Client: A lone methionine sits among lysines and arginines at my site on Altered inheritance of mitochondria protein 41, from Endocarpon pusillum.

The target sequence is: MLRCIRQPKCLALRVIRHTSSTSEPTPPLLAKIRNDLKSAMRAKDKSRLNVLRAILSDATNASKGPSPVKTDVQVLALLRKRLAGSKAASEEFAQAKRDDLKAKQDEEIAVMDEYAGQVETVAEEDIATAVEQAYQALKDTAKLNAGMMLKELLRPGGLLNGKAVDGSRVAKMVQEILQSKT

My starting minibinder, of 74 residues, is: QFSEDAIKNMSLDEAYQYIFGIADKYENDKEMLEKLKESKIIKRFRKMSSKSPEYDGFNYYEELIEYIDLIISQ

A model of the two together, with the target as the first chain:
Amino acid sequence: MLRCIRQPKCLALRVIRHTSSTSEPTPPLLAKIRNDLKSAMRAKDKSRLNVLRAILSDATNASKGPSPVKTDVQVLALLRKRLAGSKAASEEFAQAKRDDLKAKQDEEIAVMDEYAGQVETVAEEDIATAVEQAYQALKDTAKLNAGMMLKELLRPGGLLNGKAVDGSRVAKMVQEILQSKT
Amino acid sequence: QFSEDAIKNMSLDEAYQYIFGIADKYENDKEMLEKLKESKIIKRFRKMSSKSPEYDGFNYYEELIEYIDLIISQ
Repeated sequence: MLRCIRQPKCLALRVIRHTSSTSEPTPPLLAKIRNDLKSAMRAKDKSRLNVLRAILSDATNASKGPSPVKTDVQVLALLRKRLAGSKAASEEFAQAKRDDLKAKQDEEIAVMDEYAGQVETVAEEDIATAVEQAYQALKDTAKLNAGMMLKELLRPGGLLNGKAVDGSRVAKMVQEILQSKT
Repeated sequence: QFSEDAIKNMSLDEAYQYIFGIADKYENDKEMLEKLKESKIIKRFRKMSSKSPEYDGFNYYEELIEYIDLIISQ
């Protein structure tokens, strides 16, 4: 009789709901984005709608995978990834003399910059200082590479561990310092 | 309970904001929001939306439905 077993399916869903309600708060920036999406729909702000929909979609997709979005730093990483793509697209539109498409892209870039600026992050000057210190700590290592420096910066007790930083920006600065010091 | 008479004499913009207020009132009632989507007020709003030129690709009906669906999915 499998029908009685099918009723525990509803009980399992209730257990999942109880666990979810006690486990993980939504990151503050993501909650703000959801509320601002509602306001943007009411205001008919199309550029903001496009940006906020994209970020919420990225966060939802990430939550279906092994690395759910749980912190404002992770939301910032999604924003910065889209910013990089949007800036590249804006440049391509400029080169193609599509000023109409460039203007729309730049409006979306401005919205993304607005939300990225709301996350308190380590200033680029402080990132550069931390990268320099990691280099000085590791400069005598044979065949020093970017991976070694990133591990030093991000290890427990490292200069950037637990800090709100864009990992791709840190990686870029690490590569730049390694190239400049050779 | 979702009477189309409420928006009969409203502009598209006024009806849009009015129905947003209804959706917000039932934010915690997903069954009521599903009934709203099938209601006469929404059917009338859809007709109003289809008669108006889109502003820069903005479709009032589709945005309103997406807003309601966003609330339901929370």

Consultant: That is target Met41, with Lys38, Arg42, Lys44 and Arg53 nearby. The binder faces them with helices 1 and 4 and some loop residues. Every structure and outcome here is computed, and none comes from a binding experiment.

Client: In the binder, Tyr16 on helix 1 hydrogen-bonds to the target's Met41 backbone and rests against its Arg42 and Lys44, while loop residue Phe58 also meets Lys44. Does p.Tyr16His with p.Phe58Leu gain or lose predicted affinity?

Consultant: It loses predicted affinity. The mutant cannot be placed reliably, so its contacts are unknown. Smaller side chains may cover Lys44 less well, but neither mutation can be blamed alone.

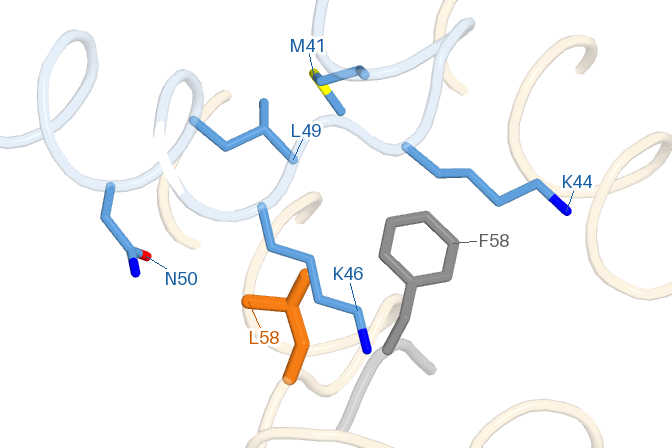
Binder p.Phe58Leu near target Met41, Lys44, Lys46 and Leu49, with the old side chain gray, the new one orange and target residues blue. In every panel, a dashed line is a polar contact in that particular model; the discussion ignores those that don't recur across predictions.

Client: On helix 1, Asp13 forms a salt bridge with target Lys44, and Phe20 lies against target Met41 and Arg42. True or false: p.Asp13Lys with p.Phe20Tyr changes predicted binding very little.

Consultant: False; predicted binding deteriorates, and no dependable arrangement emerges. The new lysine may repel Lys44, or the added hydroxyl may fit poorly beside Met41.

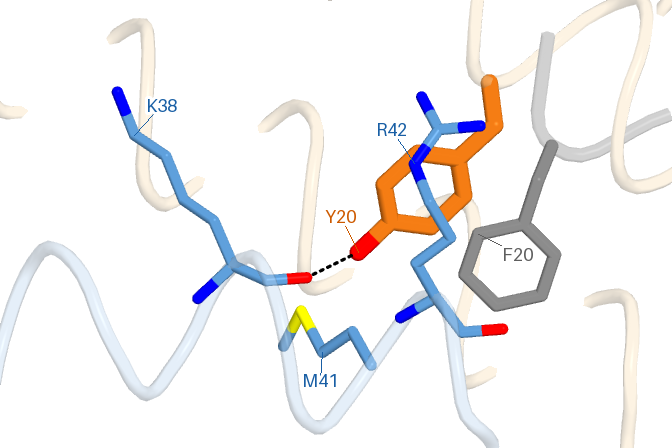
Binder p.Phe20Tyr with target Lys38, Met41 and Arg42.

Client: Binder loop residue Glu27 pairs with target Lys38. Would you categorise p.Glu27Asn as affinity-enhancing, affinity-reducing or affinity-neutral in the predictions?

Consultant: Affinity-neutral, as modelled. The binder shifts, and Asn27 finds no lasting partner, so that salt bridge seems dispensable here. The start remains the running best.

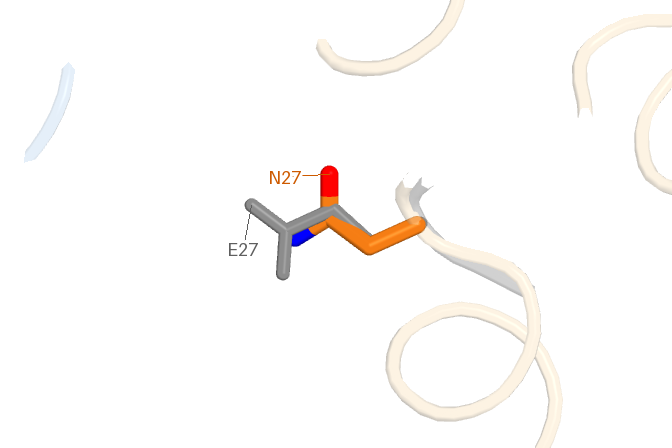
Binder p.Glu27Asn, with the old binder overlaid on the new pose and no target residue near enough to draw.

Client: Gln17 on helix 1 leans on target Arg42 and hydrogen-bonds to its backbone, while binder Phe58 touches target Lys44. Is p.Gln17Phe with p.Phe58Leu expected to gain or lose affinity?

Consultant: It is expected to lose affinity, and its placement is uncertain. Phenylalanine lacks glutamine's hydrogen-bonding amide, but both mutants containing p.Phe58Leu fare worse, so either mutation could be responsible.

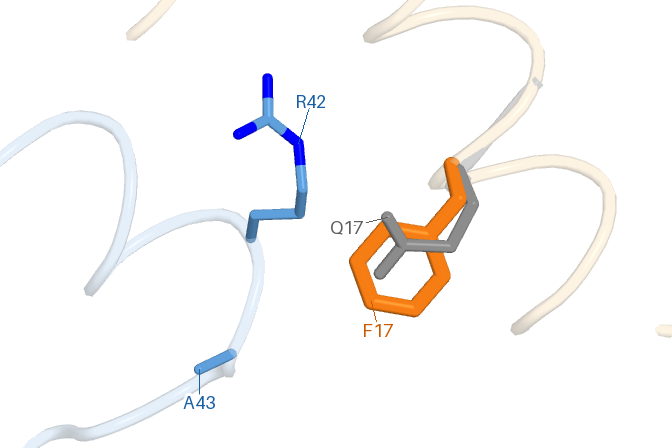
Binder p.Gln17Phe, overlaid on the earlier pose, with target Arg42 and Ala43.

Client: Take that same Gln17, against target Arg42. True or false: p.Gln17Glu changes predicted binding very little.

Consultant: True, so it is not kept. Glu17 makes a salt bridge with Arg42, while binder Tyr60 loses its hydrogen bond to target Lys44. The gain and loss may cancel.

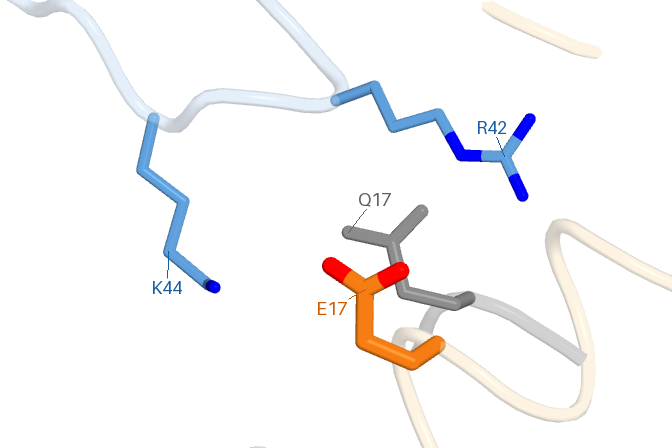
Binder p.Gln17Glu with target Arg42 and Lys44.

Client: Binder loop residue Asp5 has no stable target contact, and Glu63 on helix 4 forms a salt bridge with target Arg53. How would you categorise p.Asp5Lys with p.Glu63Asn?

Consultant: Affinity-enhancing in the prediction, and this mutant becomes the running best. Asn63 hydrogen-bonds to Arg53, Lys5 has no regular partner, and binder Leu70 now reaches target Met41. A shorter, neutral residue may let helix 4 settle better, although the two mutations' effects cannot be separated.

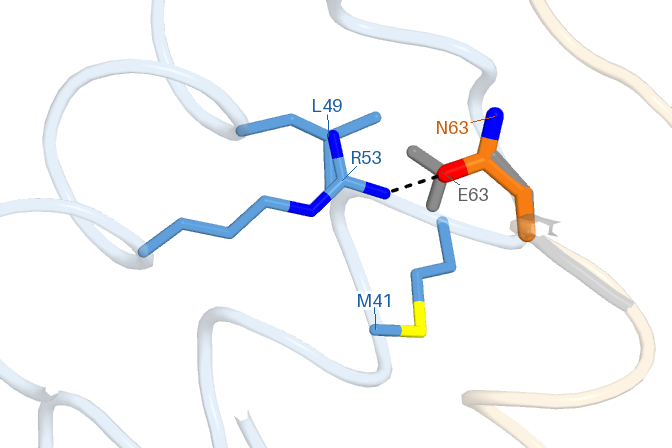
Binder p.Glu63Asn, with the old binder overlaid on the new pose, beside target Met41, Leu49 and Arg53.

Client: On helix 4, Glu66 touches target Met41 and pairs with target Arg53. Its neighbour Tyr67 lies against the target's Lys38 and Met41 and now hydrogen-bonds to its Arg42. Does p.Glu66Met with p.Tyr67Ile gain or lose predicted affinity?

Consultant: It loses a great deal of predicted affinity, with no trustworthy placement. Removing the salt bridge, the aromatic ring or both could explain that.

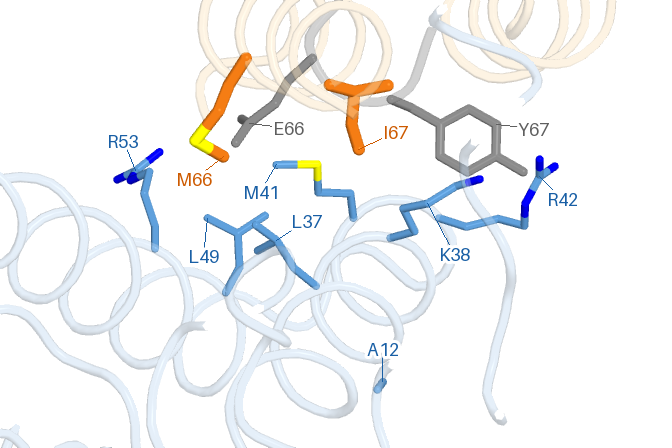
Binder p.Glu66Met and p.Tyr67Ile with target Leu37, Lys38, Met41, Arg42 and Arg53.

Client: Now change only Tyr67, which meets target Lys38, Met41 and Arg42. True or false: p.Tyr67Asp makes little difference to predicted binding.

Consultant: False; predicted binding deteriorates sharply, and the new contacts are unresolved. Despite the positive charges nearby, a short acid probably cannot replace a ring covering methionine.

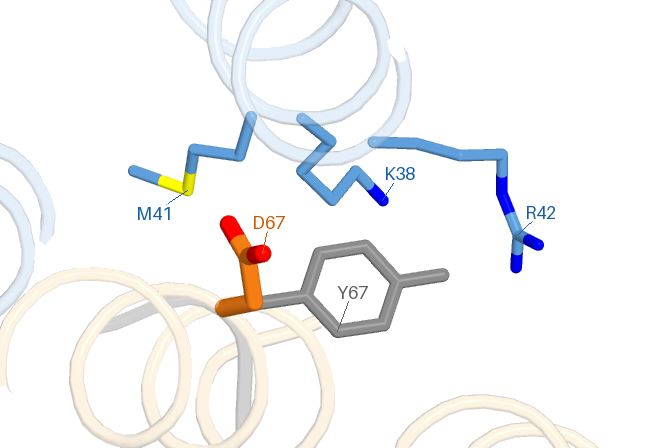
Binder p.Tyr67Asp, overlaid on the earlier pose, with target Lys38, Met41 and Arg42.

Client: Which category fits p.Tyr67Glu, replacing the same ring over target Lys38 and Met41?

Consultant: Strongly affinity-reducing, as computed, again without a reliable bound arrangement. Extra reach does not rescue the acid, which suggests that this position needs a broad packing surface.

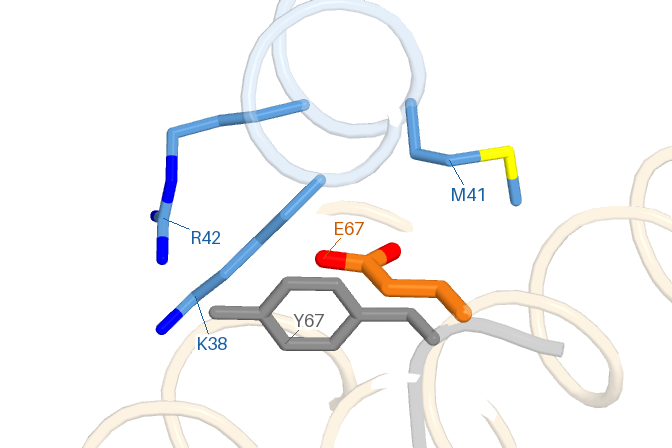
Binder p.Tyr67Glu with target Lys38, Met41 and Arg42.

Client: Back on helix 1, Phe20 rests on target Met41 and Arg42. Does p.Phe20Asp gain or lose modelled affinity?

Consultant: It loses modelled affinity, and where it sits is unclear. Aspartate could in principle pair with arginine, but it probably sacrifices nonpolar contact with Met41 and the hydrocarbon stem of Arg42.

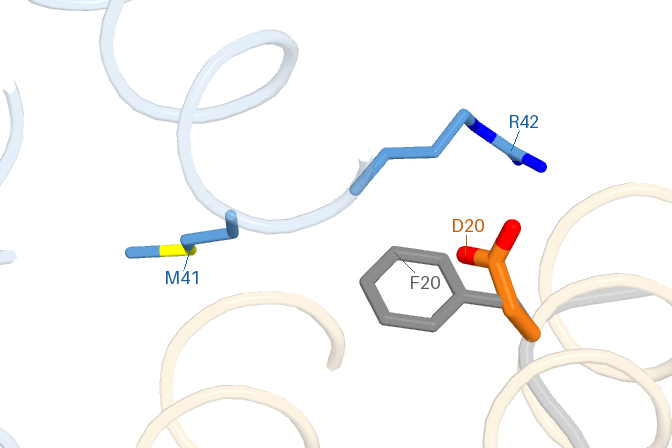
Binder p.Phe20Asp, overlaid on the earlier pose, with target Met41 and Arg42.

Client: True or false: p.Phe20Leu, at that same contact with target Met41 and Arg42, changes predicted binding very little.

Consultant: False; predicted binding improves, making this the running best. Leu20 keeps the Arg42 contact, while target Met41 gains packing from binder Tyr16 and loses it from binder positions 20 and 70. Leucine may preserve the nonpolar character while giving helix 1 room to settle.

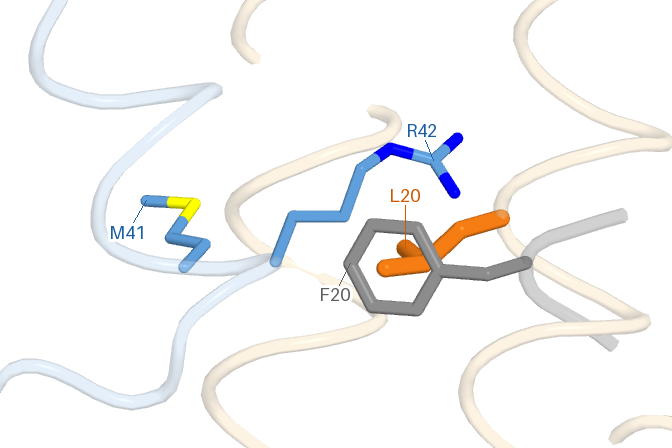
Binder p.Phe20Leu with target Met41 and Arg42.

Client: Binder Tyr67 still covers target Lys38 and Met41. How would you categorise p.Tyr67Leu?

Consultant: Strongly affinity-reducing in the prediction, with no convincing placement. Being hydrophobic is apparently not enough here. Tyrosine's flat ring, its length or its hydroxyl may be needed.

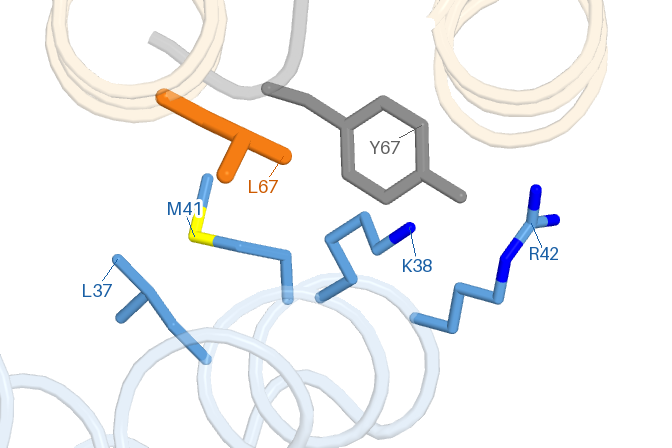
Binder p.Tyr67Leu with target Leu37, Lys38, Met41 and Arg42.

Client: Gln74, at the binder's tail, only grazes target Arg34 and Lys38. Does p.Gln74Glu gain or lose predicted affinity?

Consultant: Neither; predicted affinity is conserved, and the running best stands. Glu74 forms a salt bridge with Lys38, but an ion pair at a presumably mobile, water-exposed chain end may be worth little.

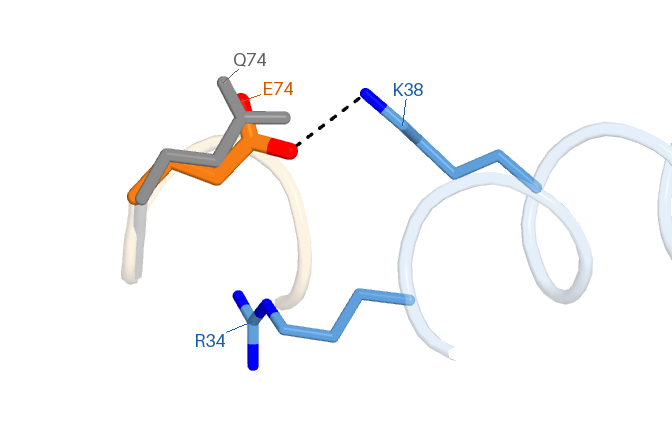
Binder p.Gln74Glu with target Arg34 and Lys38.

Client: Glu66 on helix 4 lies against target Met41 and Arg53, forming a salt bridge with the latter. True or false: p.Glu66Met alone changes predicted binding very little.

Consultant: False; predicted binding improves greatly, and the mutation joins the running best. Met66 lies along Arg53 and the binder shifts. Its Leu20 gains contact with target Met41, and its Asp24 and Glu27 meet target Lys38 through packing and a salt bridge, respectively. Meanwhile, binder Tyr60 loses its hydrogen bond to target Lys44, and binder Tyr67 and Leu70 leave target Lys38 and Leu37, respectively.

A flexible nonpolar chain may suit arginine's stem and permit a better overall fit. This also points to p.Tyr67Ile as the problem in the earlier double mutant, although that design still has Phe20.

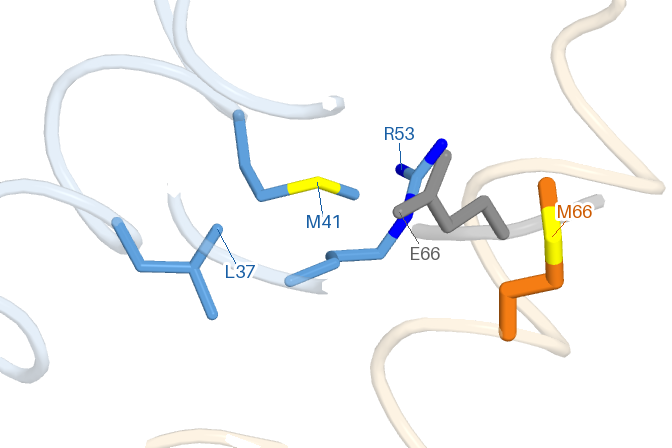
Binder p.Glu66Met with target Leu37, Met41 and Arg53.

Client: Binder loop residue Met10 makes no consistent target contact, and Gly21 on helix 1 just brushes target Arg42. Which category fits p.Met10Lys with p.Gly21Asp?

Consultant: Affinity-neutral, as predicted, so neither is carried forward. Lys10 finds no steady partner. Asp21 forms a salt bridge with Arg42, which also gains hydrogen bonds to the binder's backbone at Gln17 and Leu20. These added contacts do not explain the unchanged outcome.

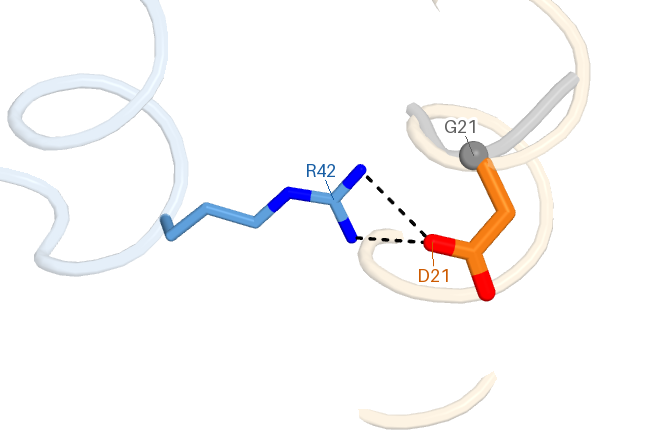
Binder p.Gly21Asp with target Arg42.

Client: Asp24 on helix 1 touches target Lys38 and pairs with target Arg42. Is p.Asp24Glu expected to gain or lose affinity?

Consultant: Neither; expected affinity is conserved, and Asp24 stays. Glu24 makes the same contacts, and binder Tyr60 regains its hydrogen bond to target Lys44. The long target side chains can probably accommodate either acid.

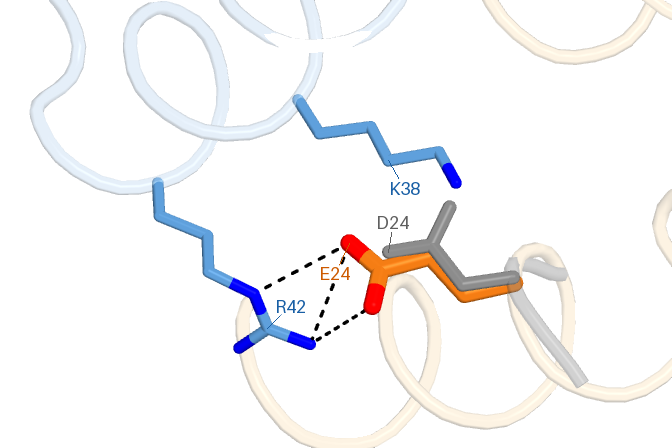
Binder p.Asp24Glu with target Lys38 and Arg42.

Client: Which design is best overall?

Consultant: The one carrying p.Asp5Lys, p.Phe20Leu, p.Glu63Asn and p.Glu66Met. It is predicted to bind far better than the start, and its interface is modelled with confidence.

Its sequence is: QFSEKAIKNMSLDEAYQYILGIADKYENDKEMLEKLKESKIIKRFRKMSSKSPEYDGFNYYENLIMYIDLIISQ

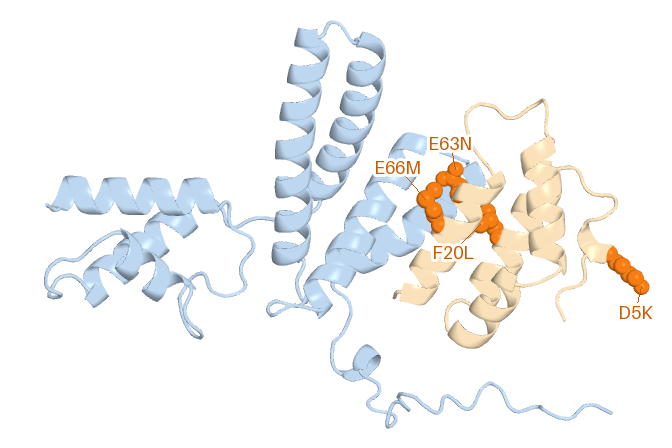
The whole final complex, with the target pale blue, the binder pale orange and side chains that differ from the start as orange spheres.

Client: What does this target want from a binder?

Consultant: The predictions favor nonpolar cover over target Met41 and the stems of its basic neighbours. On helix 4, they favor keeping Tyr67, which ends up against target Leu37 and Met41, and placing methionine at 66 against target Arg53. Neutral Asn63 hydrogen-bonds to that arginine, though its benefit is seen only together with binder Lys5. On helix 1, they favor leucine over phenylalanine at 20, against target Met41 and Arg42.

Around that core, binder Asp13, Tyr16 and Phe58 meet target Lys44 and seem worth keeping, although the evidence comes only from double mutants. Facing target Arg42, binder position 17 accepts glutamine or glutamate, and 24 accepts either acid.

The predictions argue against acids at binder positions 20 and 67, and against trading Tyr67 for a branched aliphatic residue. Extra salt bridges from binder positions 17, 21 and 74 bring no clear gain in these mutants. Positively charged as the site is, the predictions favor well-fitted packing at its centre over adding more negative charge.